The target is an N-acetyltransferase domain-containing protein from Fusobacterium necrophorum.

Target sequence: MRELTKREIEEKEEYIKTLRGKEEYKFYFSDESLNMPVRAWMDGGYYIDLTEYAGTFFLGAIKLQEEANSFGVVALIRQLVEEYGELCLWCYKENKQSMRFHDTFERSKKWNVKRFVDKKISLIMIERWENEKLGKFKKRI

Starting binder: LEEIVADLNSGKIKPEEAARRLVELTKGMSEEEVVRVFTRVRSMLPPENRFKAPLVIAFYRKYLPR

All structures and binding effects described here are computed predictions about the interface, not measurements.

## Position 16

What does histidine in place of the binder's Glu16 do? Predicted binding stays about the same. Glutamate only grazes the target's Lys120 and histidine finds no lasting partner, so little seems at stake. The starting binder remains the working design.

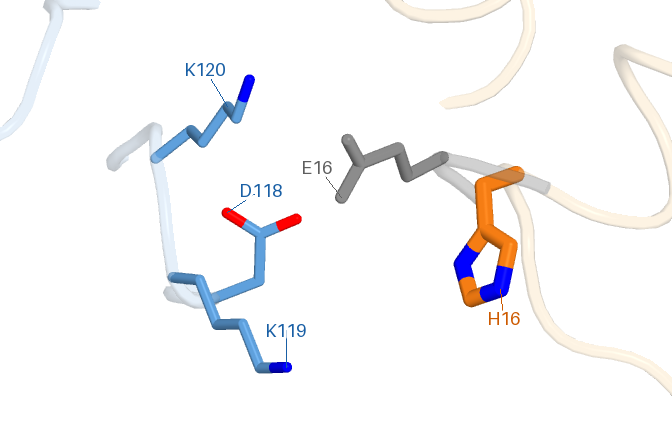
Histidine (orange) in place of Glu16 (gray), with target residues Asp118, Lys119 and Lys120 (blue). Dashes in these pictures mark polar contacts in a single prediction; only those that persist from model to model count as bonds in the text.

## Position 57

Can threonine serve in place of Ile57? The mutation is predicted to impair binding. Isoleucine rests against the target's Tyr53 and Phe58, rings that probably suit a smaller, polar side chain less well. The mutant cannot be placed reliably, so its contacts are unknown.

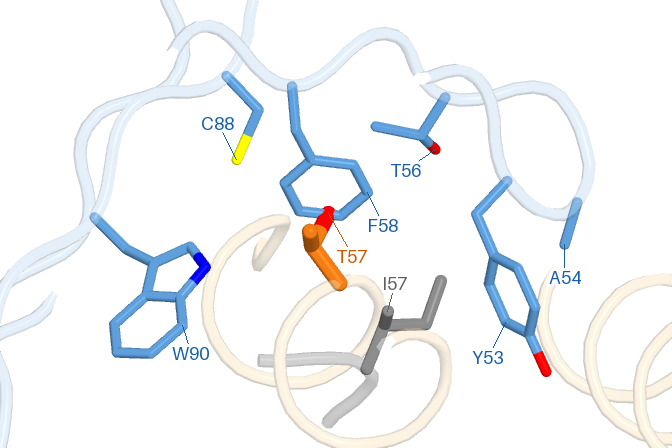
Threonine in place of Ile57, overlaid on the earlier pose, with target Tyr53 and Phe58.

## Position 61

How does histidine fare in place of Arg61? It is expected to enhance affinity greatly, and joins the working design. Arginine only skims the target, whereas histidine packs against target Tyr53 and hydrogen-bonds to it. A compact, polar ring seems to fit this aromatic patch better than a long, charged chain.

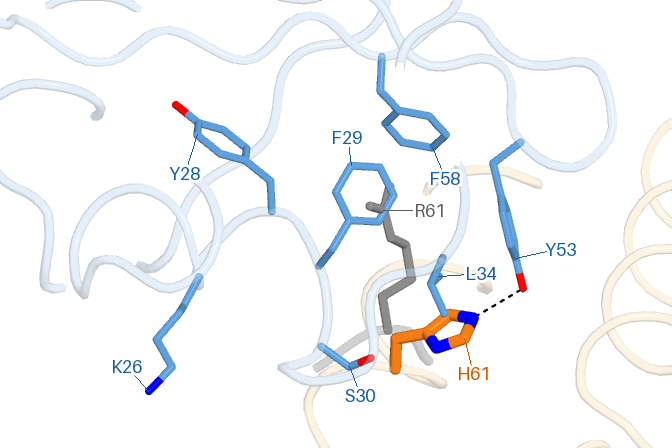
Histidine in place of Arg61, with target Tyr28, Tyr53 and Phe58.

## Position 62

What about arginine in place of Lys62? This is predicted to impair binding severely. Lysine lies against target Tyr92; arginine instead meets Trp90 and hydrogen-bonds to the backbone of Lys26. The binder's Glu16 and Phe59 also lose contact with target Lys120, which may outweigh the new bond.

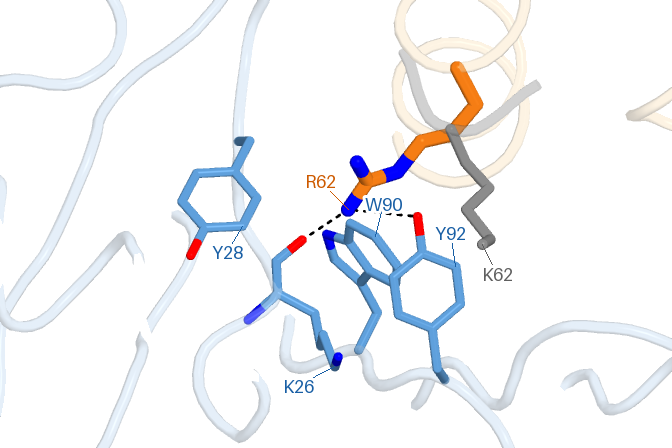
Arginine in place of Lys62, with target Lys26, Trp90 and Tyr92.

## Position 20

What follows from leucine in place of Arg20? The mutation is expected to reduce affinity sharply. It removes a positive charge near the target's like-charged Lys120, but leucine makes no stable contact. The binder's Glu16, Phe59 and Tyr63 all stop packing on that lysine, perhaps costing more than the relief from repulsion gains.

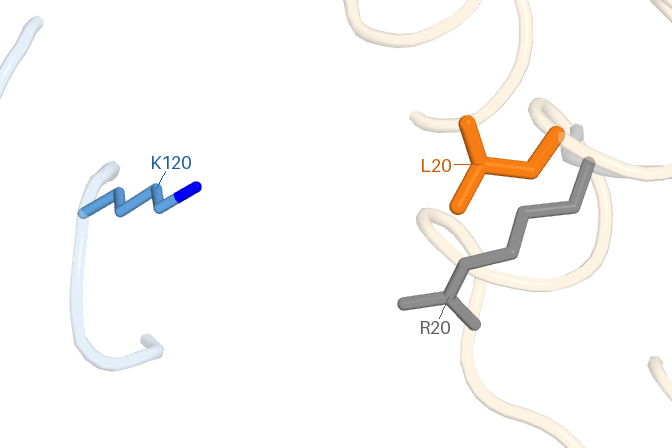
Leucine in place of Arg20, with target Lys120.

## Position 38

How does helix 3 take arginine in place of Phe38? Binding is predicted to be badly impaired. Phenylalanine only brushes the target's Tyr53 and Ala54, and the mutant has no trustworthy pose, so contacts explain little. The ring may help support the binder's own fold.

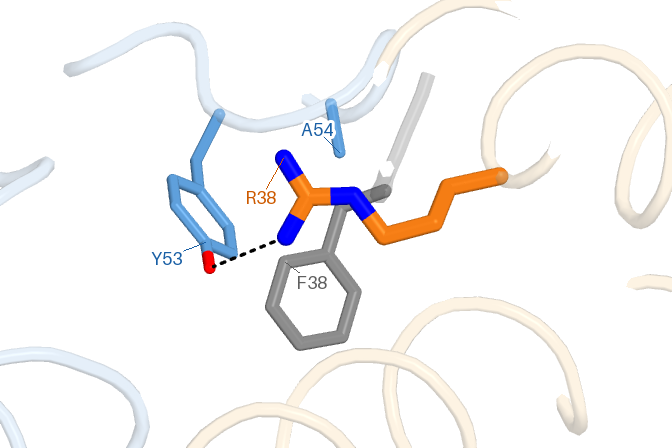
Arginine in place of Phe38, with target Tyr53 and Ala54.

## Positions 38 and 39

And isoleucine in place of Phe38, with asparagine in place of Thr39? Together they are expected to reduce affinity greatly. Both original residues lightly touch target Ala54, and the mutant's placement is again uncertain. Neither mutation can be blamed alone.

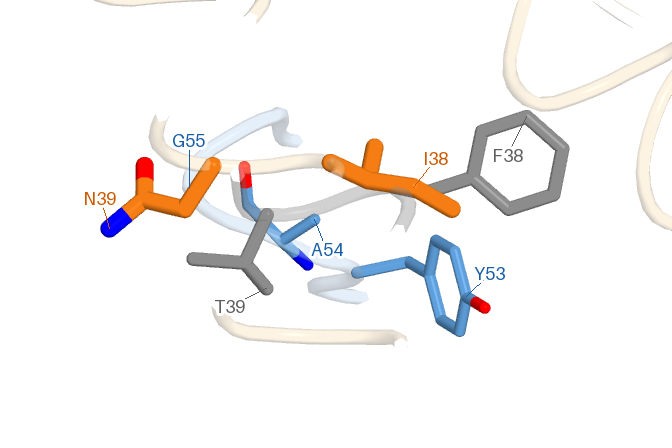
Isoleucine and asparagine in place of Phe38 and Thr39, with target Tyr53, Ala54 and Gly55.

## Positions 31 and 55

What comes of proline in place of Glu31, with valine in place of Leu55? The pair is predicted to improve binding, and both are carried forward. Proline packs against target Asp31, replacing a negative charge beside an acidic stretch. Valine keeps leucine's contacts with target Phe116 and Leu123, while the binder's Phe51 gains contact with Phe116. Either mutation, or both, could be responsible.

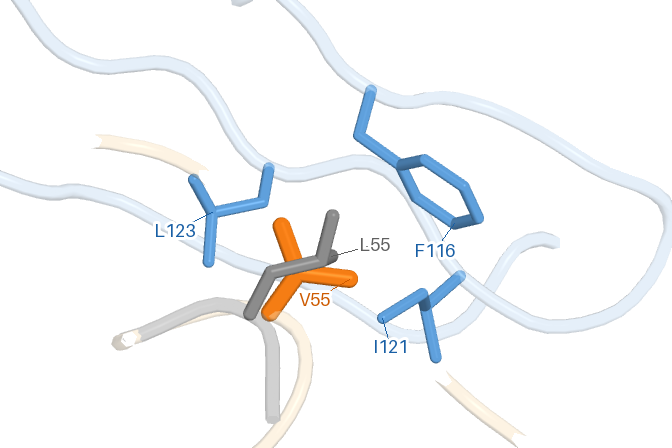
Valine in place of Leu55, with target Phe116, Ile121 and Leu123.

## Position 35

Does leucine in place of Val35 matter? Expected affinity hardly moves, so valine stays. Both side chains sit against the target's Tyr53 and Ala54, suggesting that either supplies enough hydrophobic surface.

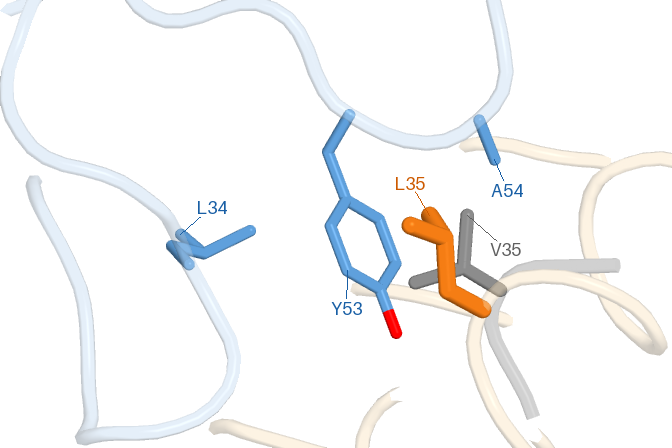
Leucine in place of Val35, with target Leu34, Tyr53 and Ala54.

## Tyrosine at 61

What happens with tyrosine in place of His61? It is expected to enhance affinity, and this mutant becomes the working design. Tyrosine preserves the packing on target Phe29 and Tyr53 and the hydrogen bond to Tyr53, and also reaches Ser30. That longer reach may explain the gain.

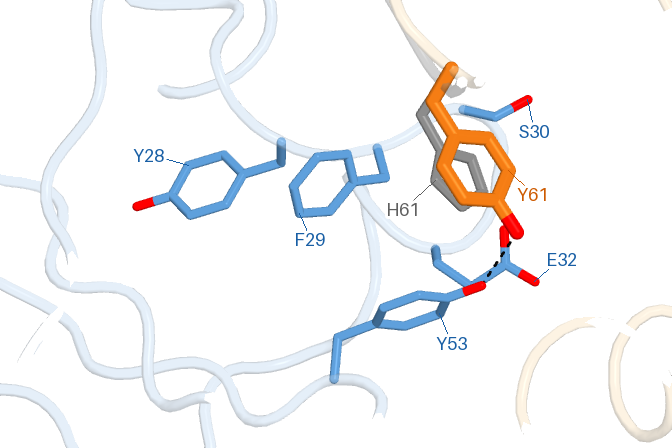
Tyrosine in place of His61, with target Phe29, Ser30 and Tyr53.

## Phenylalanine at 61

How does phenylalanine do in place of Tyr61? It is predicted to impair binding heavily. The ring still meets target Phe29 and Tyr53 and now touches Leu34, but the hydrogen bond and Ser30 contact vanish. The binder's Lys62 also loses its bond to target Tyr28 and its packing on Trp90 and Tyr92. Tyrosine's hydroxyl may therefore position this whole end of helix 4.

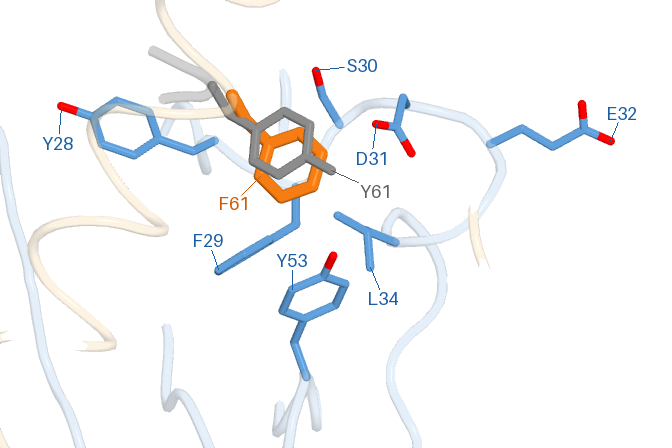
Phenylalanine in place of Tyr61, with target Phe29, Ser30, Leu34 and Tyr53.

## Position 58

What does glutamine bring in place of Ala58? A large reduction in affinity is expected. Glutamine keeps alanine's contact with target Trp90 and adds a hydrogen bond to it, but the binder's Ile57, Phe59 and Lys62 each give up an interaction. The extra bulk probably nudges the helix out of place.

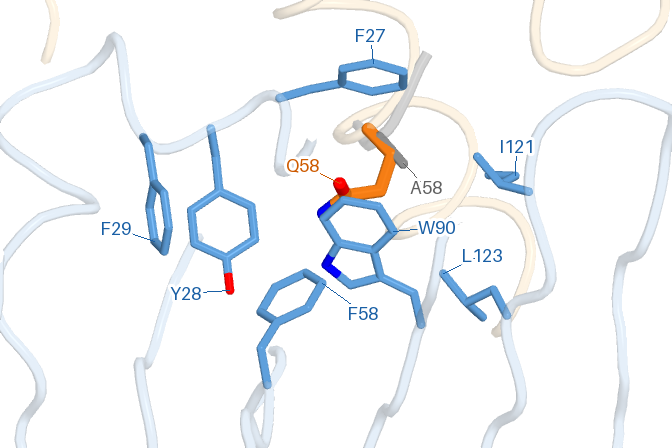
Glutamine in place of Ala58, with target Tyr28, Phe29 and Trp90.

## Leucine at 62

Can leucine work in place of Lys62? This mutation is predicted to impair binding greatly. Lysine now lies among the target's Phe27, Tyr28, Phe29, Trp90 and Tyr92, hydrogen-bonding to the Tyr28 backbone. Leucine retains only Tyr92, apparently lacking both the reach and the polar tip.

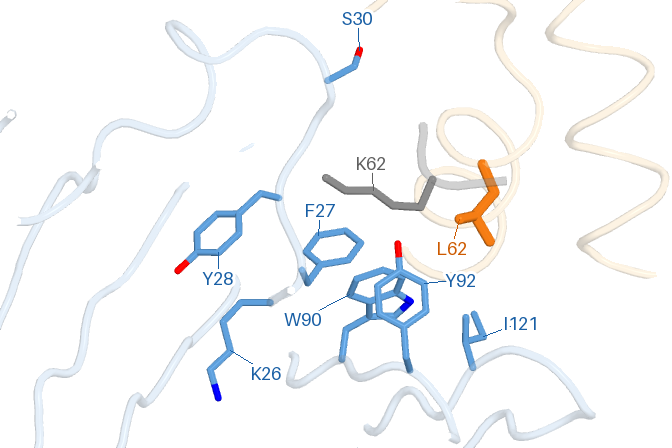
Leucine in place of Lys62, with target Phe27, Tyr28, Trp90 and Tyr92.

## Positions 47 and 55

What about arginine in place of Pro47, with methionine in place of Val55? The combination is expected to reduce affinity steeply. The loop proline grazes target Lys114, while arginine finds no steady partner. Methionine keeps target Phe116 but loses Leu123, and the binder's Ala58 parts from target Trp90. Crowding or a looser loop could contribute; their effects cannot be separated.

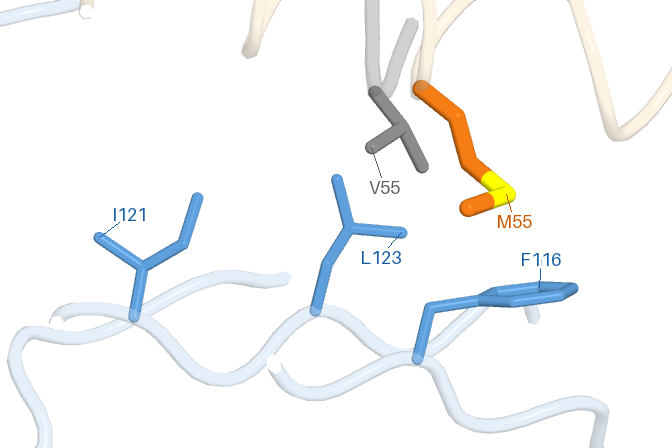
Methionine in place of Val55, with target Phe116, Ile121 and Leu123.

## Positions 16 and 62

How do tyrosine in place of Glu16 and histidine in place of Lys62 combine? They are predicted to impair binding. Glutamate by now forms a salt bridge with target Lys120, which tyrosine trades for packing on Lys119. Histidine keeps the backbone bond to target Tyr28 but misses Phe27 and Phe29. Either loss may matter.

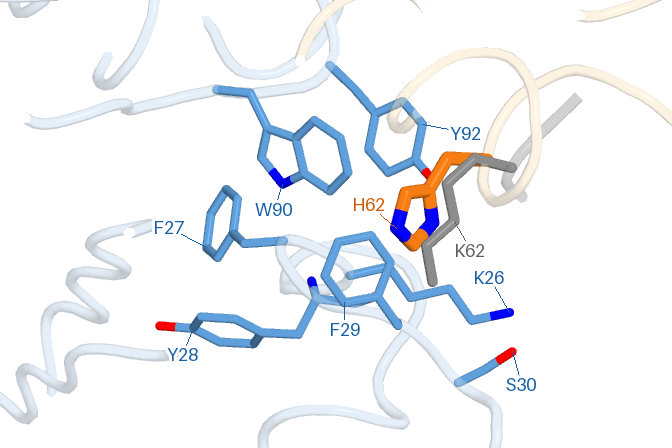
Histidine in place of Lys62, with target Phe27, Tyr28, Phe29, Trp90 and Tyr92.

## Position 31

What does glutamine do in place of Pro31? Binding is predicted to be essentially unchanged, and proline stays. Neither residue holds a lasting target contact at this stage, which may explain the tolerance.

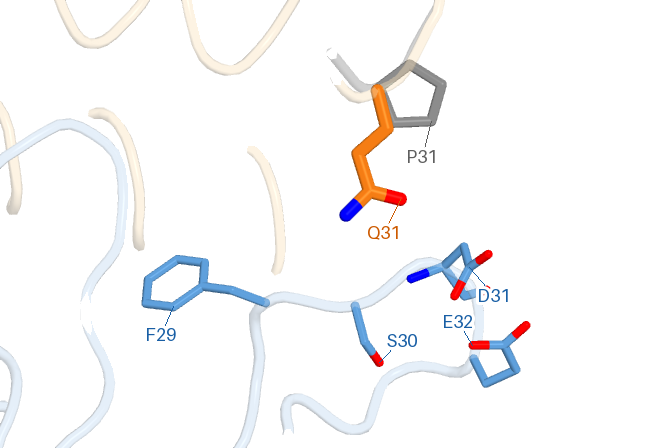
Glutamine in place of Pro31, with target Asp31 and Glu32.

## What the target wants

The best design carries proline in place of Glu31, valine in place of Leu55 and tyrosine in place of Arg61. Its interface is confidently modelled, and it is predicted to bind far better than the starting binder.

Final sequence: LEEIVADLNSGKIKPEEAARRLVELTKGMSPEEVVRVFTRVRSMLPPENRFKAPVVIAFYYKYLPR

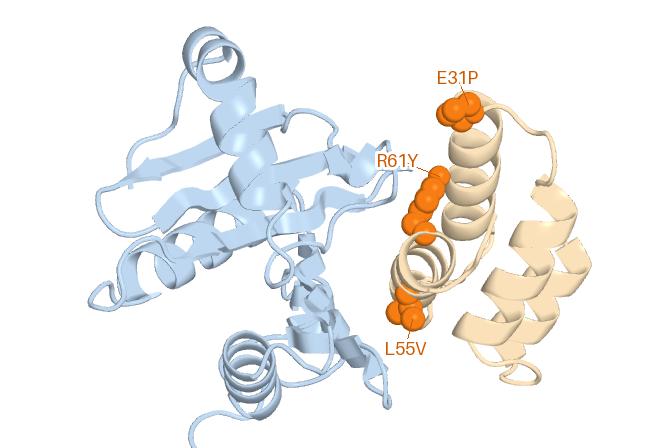
The final complex, with the target pale blue, the binder pale orange and the mutated side chains as orange spheres.

The predictions favor a binder whose helix 4 fits closely against the target's aromatic-rich strands and neighboring loop. Binder position 61 does best with a ring that can hydrogen-bond to target Tyr53, tyrosine above histidine. Position 62 favors lysine, whose slender chain lies among rings while its tip bonds to the target backbone. Nearby, the preference is for hydrophobic isoleucine at 57, small alanine at 58 and, less certainly, compact valine at 55.

Outside that helix, the predictions support keeping the binder's Phe38 and Arg20, and probably Glu16, while positions 31 and 35 allow some variation. They argue against added bulk at 58, a polar residue at 57, losing the hydrogen bond at 61, and even a same-charge swap at 62. Here, a new hydrogen bond appears to be a poor trade when neighboring residues lose their hold on the target.